Side-chain swaps in a nanobody designed against a bacterial cupin

The starting design was a 123-residue nanobody (VHH) modelled against strands and loops of a bacterial quercetin dioxygenase-like cupin family protein. All structures and effects on binding were computed, and none was measured. Residues are numbered sequentially along each chain, not by an antibody scheme.

Target sequence: MKRLVLAAASLLPVFAACAQQAPQAQEQQMRIQRNGSQPSQKGPADWFTGSVRIDPLTIAEDPRFGVASVTFEPGARTAWHTHPLGQTLIVTAGLGWTQCEGEAVVEIRPGDVIWCPPGHRHWHGASPGSAMTHIAIQESLNGKMVEWFEHVPDAVYLAGPAEAR

Starting design: QVQLQESGGGLVQAGGSLRLSCTASGRIKSIYAMGWFRQAPGKEREFVATVRWSDDNTDYADSVKGRFTISRDNAKNTVYLQMNSLKPEDTAVYYCAASSNFFVYIRRYYGYWGQGTQVTVSS

Here is the predicted structure of the unmutated complex.
């Protein structure tokens, strides 16, 4: 039995109580999107070379950032692109390659976290011999999350990361 | 940048039809989807219809399903909204919008907008 009658912090002026209003109490509950319950999307040929699968993961009602799991078949990669507020990649499976413009191609592996700074052109994808999956997270700036440029030609892609020592 | 130019708005009697057009120019490779939103006086801008640029996948607000059809002509970088069986409740400013990301039902994720075109449905 309890008797807890609480009338929360409304009566304690000495404390800096932050009264958090539920922004829209109706219709906001915990949501679970089960793995495999939603159709995948094919990566558009304008933005990808090779076969790419996109699985959106953002299920909030009015999300502030986009989250997707992106799976690249061997040899598949993005075009060059930029993010106005940067992009975080988290590799979850396979073996990936990535490059910021003007730098060498770098290998990325499961558990790696990659930060792509705002405005920097880059690409990412699978290695030539192995698929890769990463989570991508980016914020919107006035409705814009990404700008796409030209495809990465095989010659640039196959330059590859510096050989292991 | 992407620029969007709408046309085709006007006055029509209830039960009539109009066709809106929106042409994209500029860095059109950044477009994932294009669509239409509308705003009636005193109301928030609401989703109407969208079409994905890569595969013509379409979706519609429930209030317009069966009456409106969105389509695209990639050769002209243009989307169309065919509006049939118009009702006075369809009266609004219609905005063409383009998105560069995968979340095409959310207004916050449309970064490119046209100036709007008025559609008025008289009873």
């Amino acid at each position: 039995m309890k008797r807890l009658v609480l009338a929360a912090a409304s009566l304690l002026p000495v404390f800096a109580a932050c009264a958090q209003q539920a922004p829209q109490a109706q219709e906001q509950q915990m949501r679970i999107q089960r793995n495999g319950s939603q159709p995948s999307q094919k990566g558009p040929a304008d933005w990808f070379t090779g076969s790419v699968r996109i699985d959106p993961l953002t299920i909030a009602e009015d999300p502030r950032f986009g989250v997707a799991s992106v799976t690249f078949e061997p040899g598949a990669r993005t075009a060059w692109h930029t993010h106005p507020l940067g992009q975080t990649l988290i590799v979850t499976a396979g073996l990936g390659w990535t490059q910021c413009e003007g730098e060498a191609v770098v290998e990325i592996r499961p558990g790696d976290v990659i930060w792509c700074p705002p405005g920097h052109r880059h690409w990412h994808g699978a290695s030539p011999g192995s698929a890769m999956t990463h989570i991508a997270i980016q914020e919107s700036l006035n409705g814009k999350m990404v700008e796409w440029f030209e495809h990465v030609p095989d010659a640039v892609y196959l330059a590859g990361p510096a050989e292991a020592r | 940048q992407v620029q969007l130019q709408e046309s085709g708005g006007g006055l029509v009697q209830a039960g009539g039809s109009l066709r809106l057009s929106c042409t994209a120019s500029g860095r059109i490779k950044s477009i994932y989807a294009m669509g239409w939103f509308r705003q009636a006086p005193g109301k928030e801008r609401e989703f109407v219809a969208t079409v994905r640029w890569s595969d013509d996948n379409t979706d519609y607000a429930d209030s317009v399903k069966g009456r409106f059809t969105i389509s695209r002509d990639n050769a002209k970088n243009t989307v169309y909204l065919q509006m049939n069986s118009l009702k006075p409740e369809d009266t609004a400013v219609y905005y063409c919008a383009a998105s560069s990301n995968f979340f095409v039902y959310i207004r916050r994720y449309y970064g490119y907008w046209g100036q709007g075109t008025q559609v008025t449905v008289s009873s």

In the binder's CDR1, R27 formed a salt bridge with target E147, S30 hydrogen-bonded to the target backbone at W148, and Y32 lay against target P44 and W47. R52 in CDR2 reached target Q41. In CDR3, F102 rested on target W47, I54 and A68, while the surrounding residues met the target around D62 to G66 and G143 to V146. Each mutant was made from the running best, initially this design, and compared with it.

Mutant 1. The predicted effect on binding of S to L at position 100, in CDR3, was strongly unfavorable. The serine had hydrogen-bonded to the backbone of target V146, and with leucine the binder could not be placed reliably. A leucine side chain cannot make that bond, which suggests that this site favored a polar group. The swap was dropped.

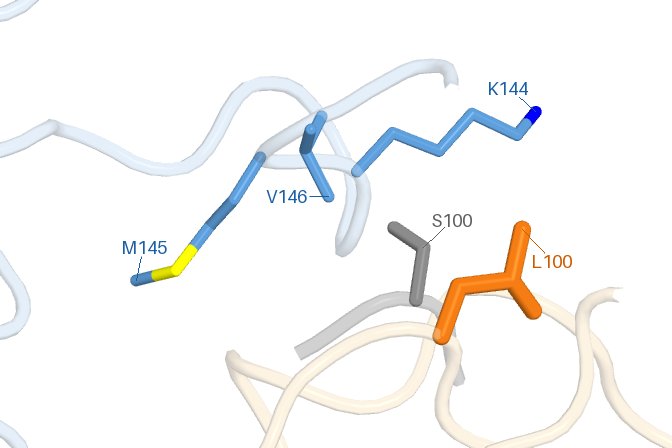
S to L at position 100, with the old side chain in gray, the new one in orange and target K144, M145 and V146 in blue. Each close-up shows one of several predicted models, with close polar atoms joined by dashes; the text follows the consensus of the predictions, so the two can differ.

Mutant 2. Versus the running best, Y to F at position 32 with Y to W at position 110 was predicted to bind about equally well. Lacking the hydroxyl, F32 lost the hydrogen bond to target Q41 but stayed against P44 and W47. Either ring at position 110, in CDR3, only grazed target G143. The hydroxyl appeared dispensable, although added packing by binder F103 and I106 may have offset its loss. Neither swap was kept.

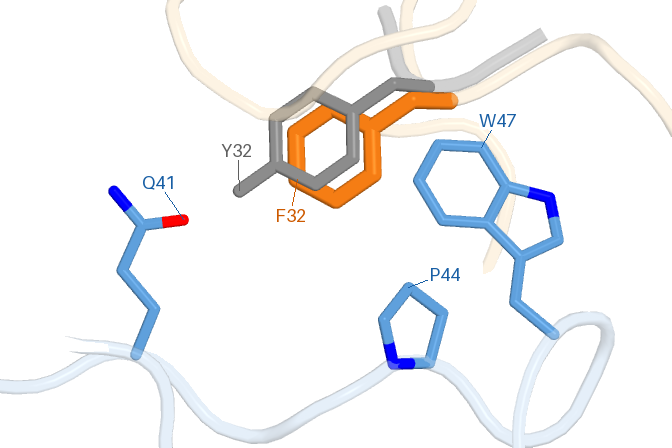
Y to F at position 32, with target Q41, P44 and W47.

Mutant 3. R to K at position 27 and Y to R at position 112 were evaluated together, and the computed call was unfavorable. R27 had packed against target E147 and F149, paired with the E147 charge and bonded to the W148 backbone, while Y112 had leaned on target K144. No dependable pose emerged. Lysine may not reproduce arginine's spread of hydrogen bonds, and R112 may have repelled target K144, but the effects were not separated. Both swaps were discarded.

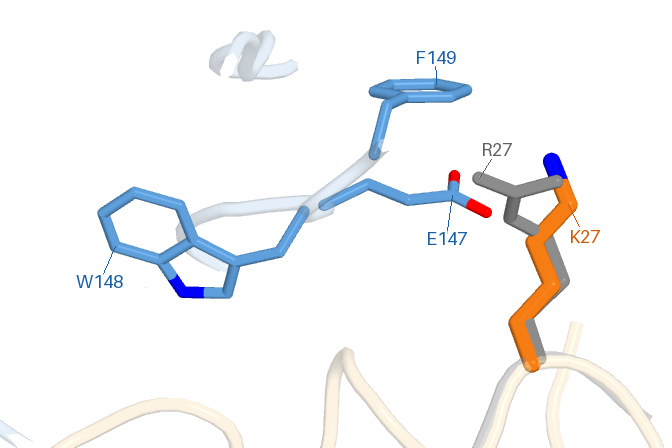
R to K at position 27, laid onto the earlier design's pose, with target E147, W148 and F149.

Mutant 4. With Y to M at position 32 and F to W at position 103, predicted binding held. M32 kept target W47 but lost Q41 and P44. The larger W103 added target P56 and V67 to its contacts with T58 and G66, and hydrogen-bonded to the T58 backbone. Gains in one loop may have balanced losses in the other, and the running best was unchanged.

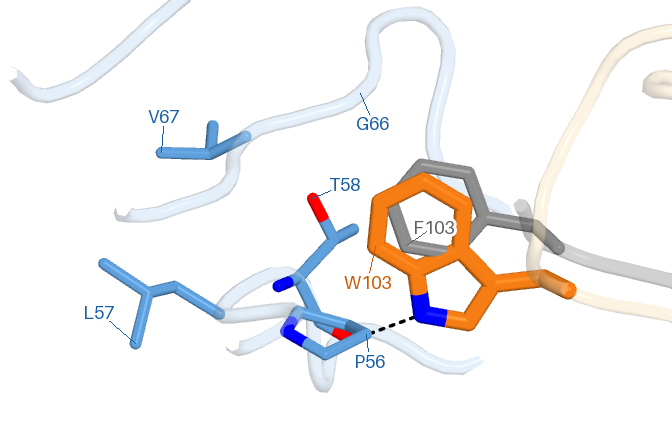
F to W at position 103, with target P56, T58, G66 and V67.

Mutant 5. For S to G at position 30 with S to V at position 100, the predicted effect was strongly unfavorable. The serines had bonded to the target backbone at W148 and V146, respectively. Neither replacement has a hydroxyl, and losing both anchors could explain why the binder had no well-defined placement. The pair was dropped.

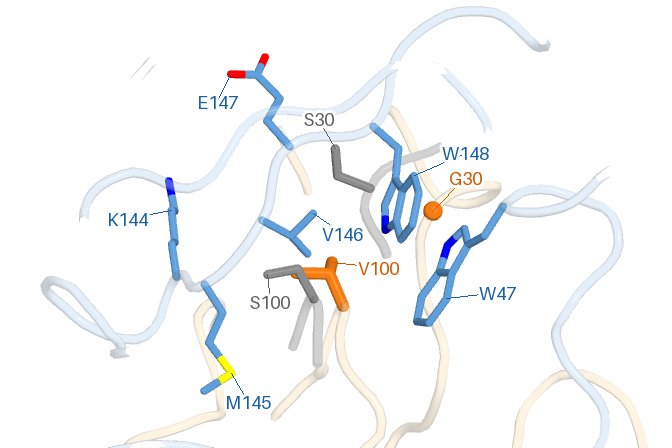
S to V at position 100 and S to G at position 30, with target W47 and K144 to W148.

Mutant 6. Versus the running best, S to R at position 30 with R to K at position 52 was predicted to bind far worse. The original residues had hydrogen-bonded to the target's W148 backbone and Q41, respectively, and the mutant's pose was uncertain. Arginine may have been too long for the serine's site, or lysine a poorer partner for target Q41. Neither swap was retained.

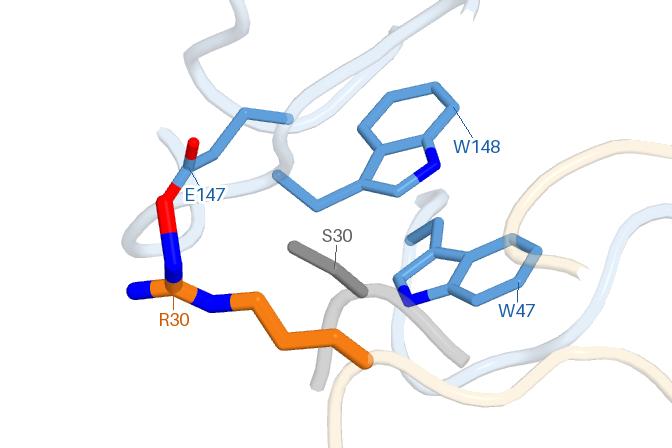
S to R at position 30, with target W47, E147 and W148.

Mutant 7. I to E at position 106, in CDR3, was evaluated, and the computed call was neutral. Packing against target P63 gave way to a carboxylate near the like charge of target D62, and binder Y109 lost its bond to the target F65 backbone. These changes look costly, so the contacts did not explain the tolerance. Isoleucine stayed.

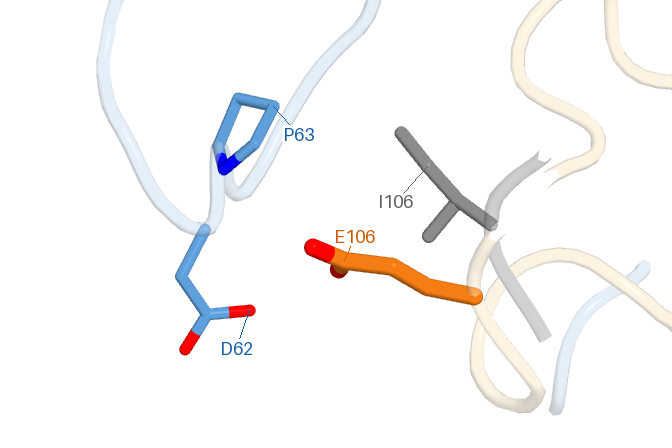
I to E at position 106, with target D62 and P63.

Mutant 8. With S to G at position 30 and R to T at position 108, predicted binding worsened. R108 had formed a salt bridge with target D62 while lying near the positive target R64. Threonine would remove both attraction and repulsion, and glycine the side-chain bond to target W148. With two swaps and no trustworthy pose, the cost could not be assigned, and both were dropped.

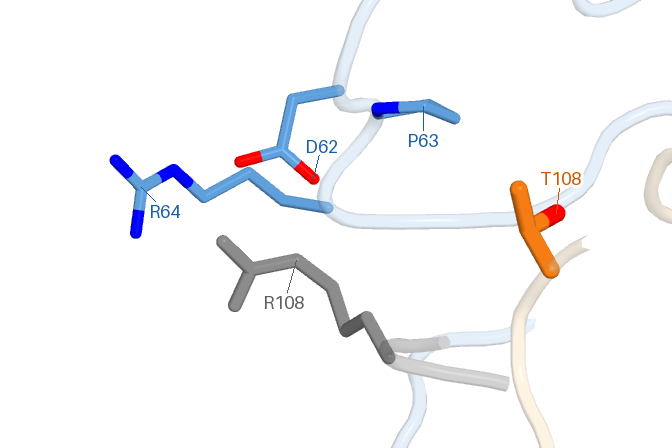
R to T at position 108, laid onto the earlier design's pose, with target D62, P63 and R64.

Mutant 9. The predicted effect of Y to D at position 110 was unfavorable. The tyrosine had made only marginal contact with target G143, which did not explain why the mutant lacked a reliable pose. Since tryptophan had been tolerated in mutant 2, an aromatic ring here may support the shape of CDR3. Tyrosine was retained.

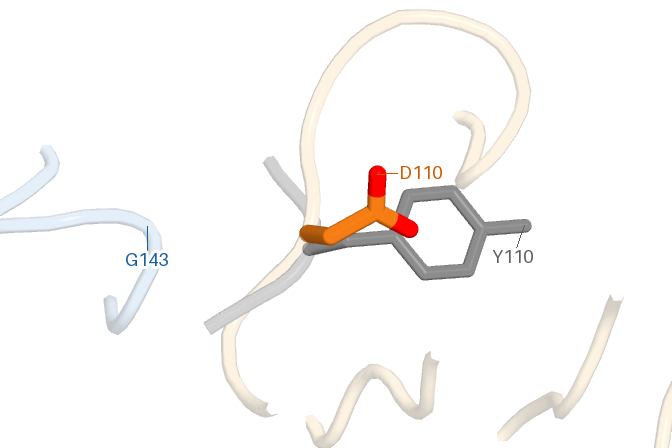
Y to D at position 110, laid onto the earlier design's pose, with target G143.

Mutant 10. Versus the running best, S to G at position 100 with Y to H at position 112 was predicted to bind worse. The complex could not be modelled with confidence. Glycine removed the hydroxyl that had bonded to target V146 and may have loosened the loop, while histidine offered a smaller ring to target K144. Either could have contributed, and the starting design remained the running best.

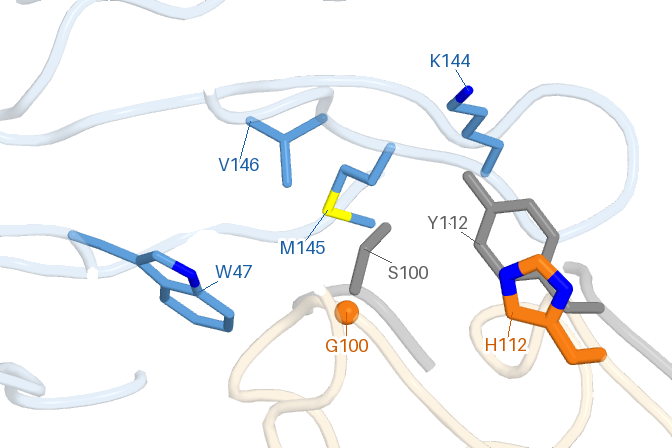
S to G at position 100 and Y to H at position 112, with target W47, K144, M145 and V146.

Mutant 11. Y to S at position 32 and S to D at position 100 were evaluated together, and the computed call was favorable. D100 hydrogen-bonded to the target backbone at both M145 and V146, where serine had reached only V146, and packed against K144 and V146. A carboxylate can accept bonds from consecutive backbone amides, and the nearby lysine may suit its charge. S32 kept only target W47, while binder F103 gained target V67 and M145. Both swaps entered the running best, their separate shares unresolved.

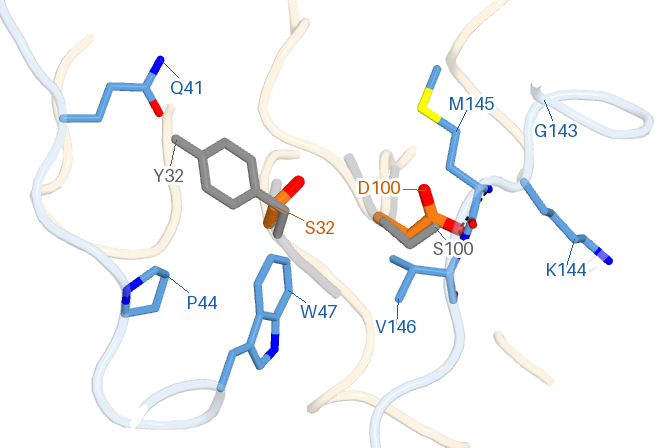
S to D at position 100 and Y to S at position 32, with target Q41, P44, W47 and G143 to V146.

Mutant 12. With R to F at position 27 and Y to L at position 109, predicted binding held. F27 gave up the salt bridge to target E147 and the bond to the W148 backbone. Y109 had by now spanned target P63, F65, G66, S140 and M145, with two bonds to the backbone, whereas leucine touched only M145. The contacts did not account for so little change. Neither swap was carried forward.

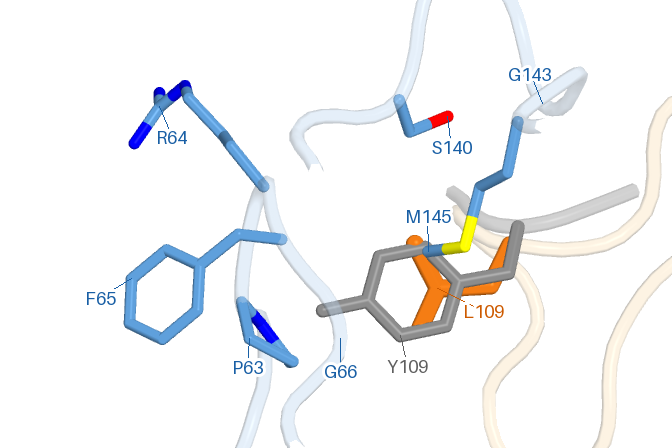
Y to L at position 109, with target P63, F65, G66, S140 and M145.

Mutant 13. The predicted effect of S to N at position 30 was favorable. In the running best, this CDR1 serine no longer bonded to target W148 and merely brushed W47. Asparagine hydrogen-bonded to the target backbone at both V146 and W148, probably because its amide reaches farther and can both donate and accept. N30 joined the running best.

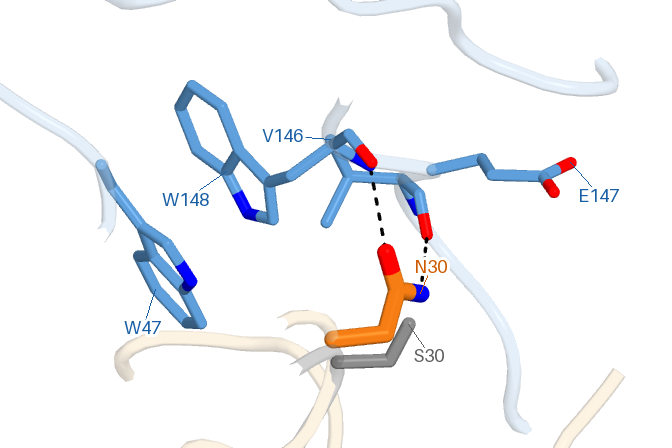
S to N at position 30, with target W47, V146, E147 and W148.

Mutant 14. Versus the running best, S to T at position 54, in CDR2, was predicted to bind about equally well. Both side chains rested against target P44, so the extra methyl group found no new partner. Binder R108 lost its packing against target D62 at no evident cost. Serine stayed.

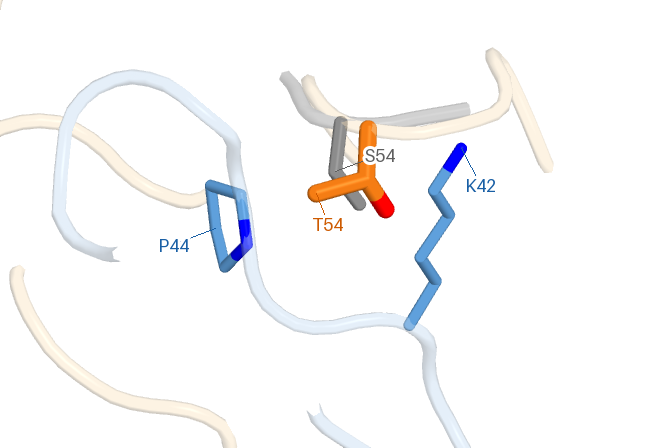
S to T at position 54, with target K42 and P44.

Mutant 15. D to N at position 100 was evaluated, and the computed call was unfavorable. Asparagine kept the bond to the target V146 backbone but lost the one to M145, along with packing from K144 to V146. Binder R27, K29 and N30 each lost a contact too. Because the two side chains are nearly the same size, this single swap pointed to the carboxylate, with its charge and two acceptor oxygens. Aspartate was retained.

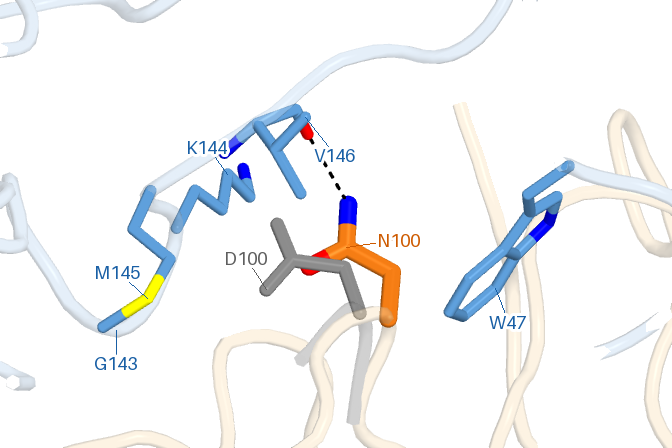
D to N at position 100, with target W47 and G143 to V146.

Mutant 16. With D to W at position 100 and F to V at position 103, predicted binding worsened sharply. W100 lay along target G143 to V146 but made neither backbone bond. V103 kept only target P56, losing T58, G66, V67 and M145. The missing bonds fitted the earlier results at position 100, although the smaller valine may also have contributed. Both swaps were discarded.

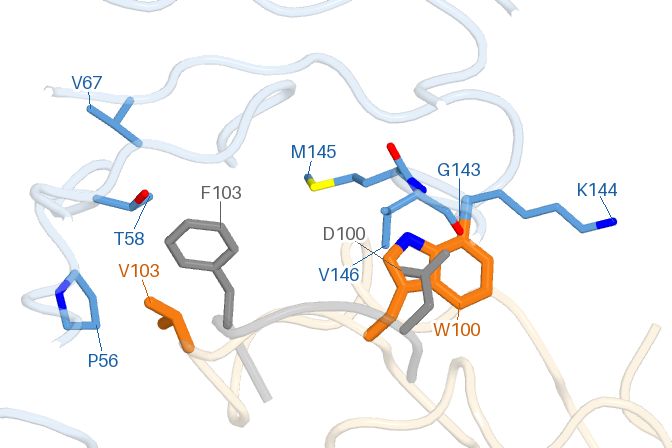
D to W at position 100 and F to V at position 103, with target P56, T58, V67 and G143 to V146.

Mutant 17. For K to I at position 29 with F to I at position 103, the predicted effect was favorable. In CDR1, I29 preserved the main-chain bond to target W47 and the packing against W148, but lost lysine's bond to the F149 backbone. I103 touched only target P56 and T58. Contacts were mostly lost, so they did not explain the gain. Isoleucine may suit these largely nonpolar surfaces or stiffen the loops. Both swaps were carried forward.

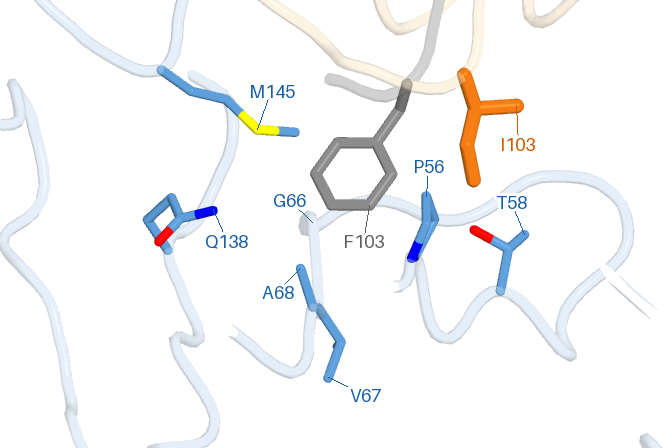
F to I at position 103, with target P56, T58, G66, V67 and M145.

Mutant 18. Versus the running best, S to N at position 32 was predicted to bind better. Both residues lay against target W47. Elsewhere, binder R52 regained its hydrogen bond to target Q41, and binder D100 lost its packing against target K144. The benefit may therefore have been indirect, through a small shift in how the loops sat. The swap was kept.

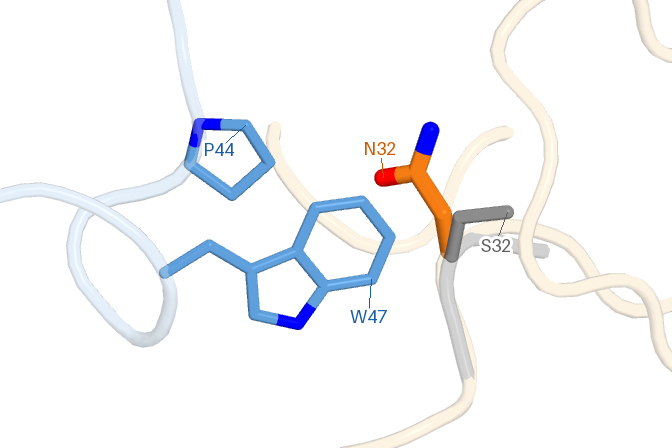
S to N at position 32, with target P44 and W47.

Mutant 18 was the best design overall, with a confidently modelled interface and far better predicted binding than the start. It carried K to I at position 29, S to N at position 30, Y to N at position 32, S to D at position 100 and F to I at position 103.

Final design: QVQLQESGGGLVQAGGSLRLSCTASGRIININAMGWFRQAPGKEREFVATVRWSDDNTDYADSVKGRFTISRDNAKNTVYLQMNSLKPEDTAVYYCAASDNFIVYIRRYYGYWGQGTQVTVSS

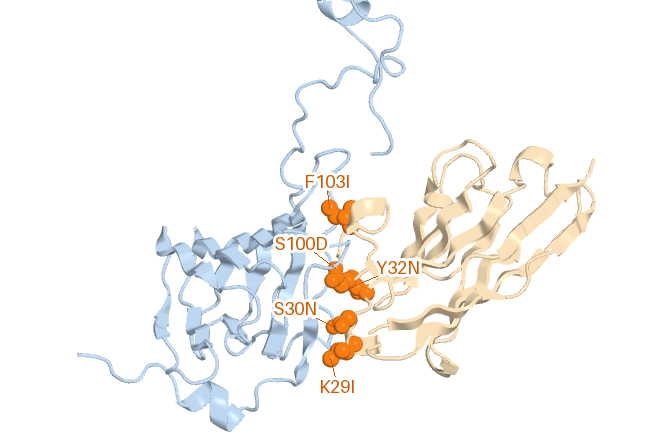
The whole final complex, with the target in pale blue, the binder in pale orange and the side chains that differ from the start as orange spheres.

The predictions most clearly favored short polar side chains that hydrogen-bond to the target backbone from M145 to W148: aspartate at binder position 100 and asparagine at 30. They also favored asparagine at 32 against target W47 and, as a pair, isoleucines at 29 and 103 against target W148, P56 and T58. Binder F102 supplied an aromatic contact with target W47 and I54, though it was never varied. Arginines at 27, 52 and 108 and tyrosines at 109 and 112 made much of the remaining interface, but were changed only in double mutants, and those at 27 and 109 could be replaced together with little predicted effect. The predictions argued against nonpolar residues or a neutral amide at 100 and against aspartate in place of the aromatic ring at 110. Less certainly, because each came with a second swap, they also argued against glycine at 100 and glycine or arginine at 30.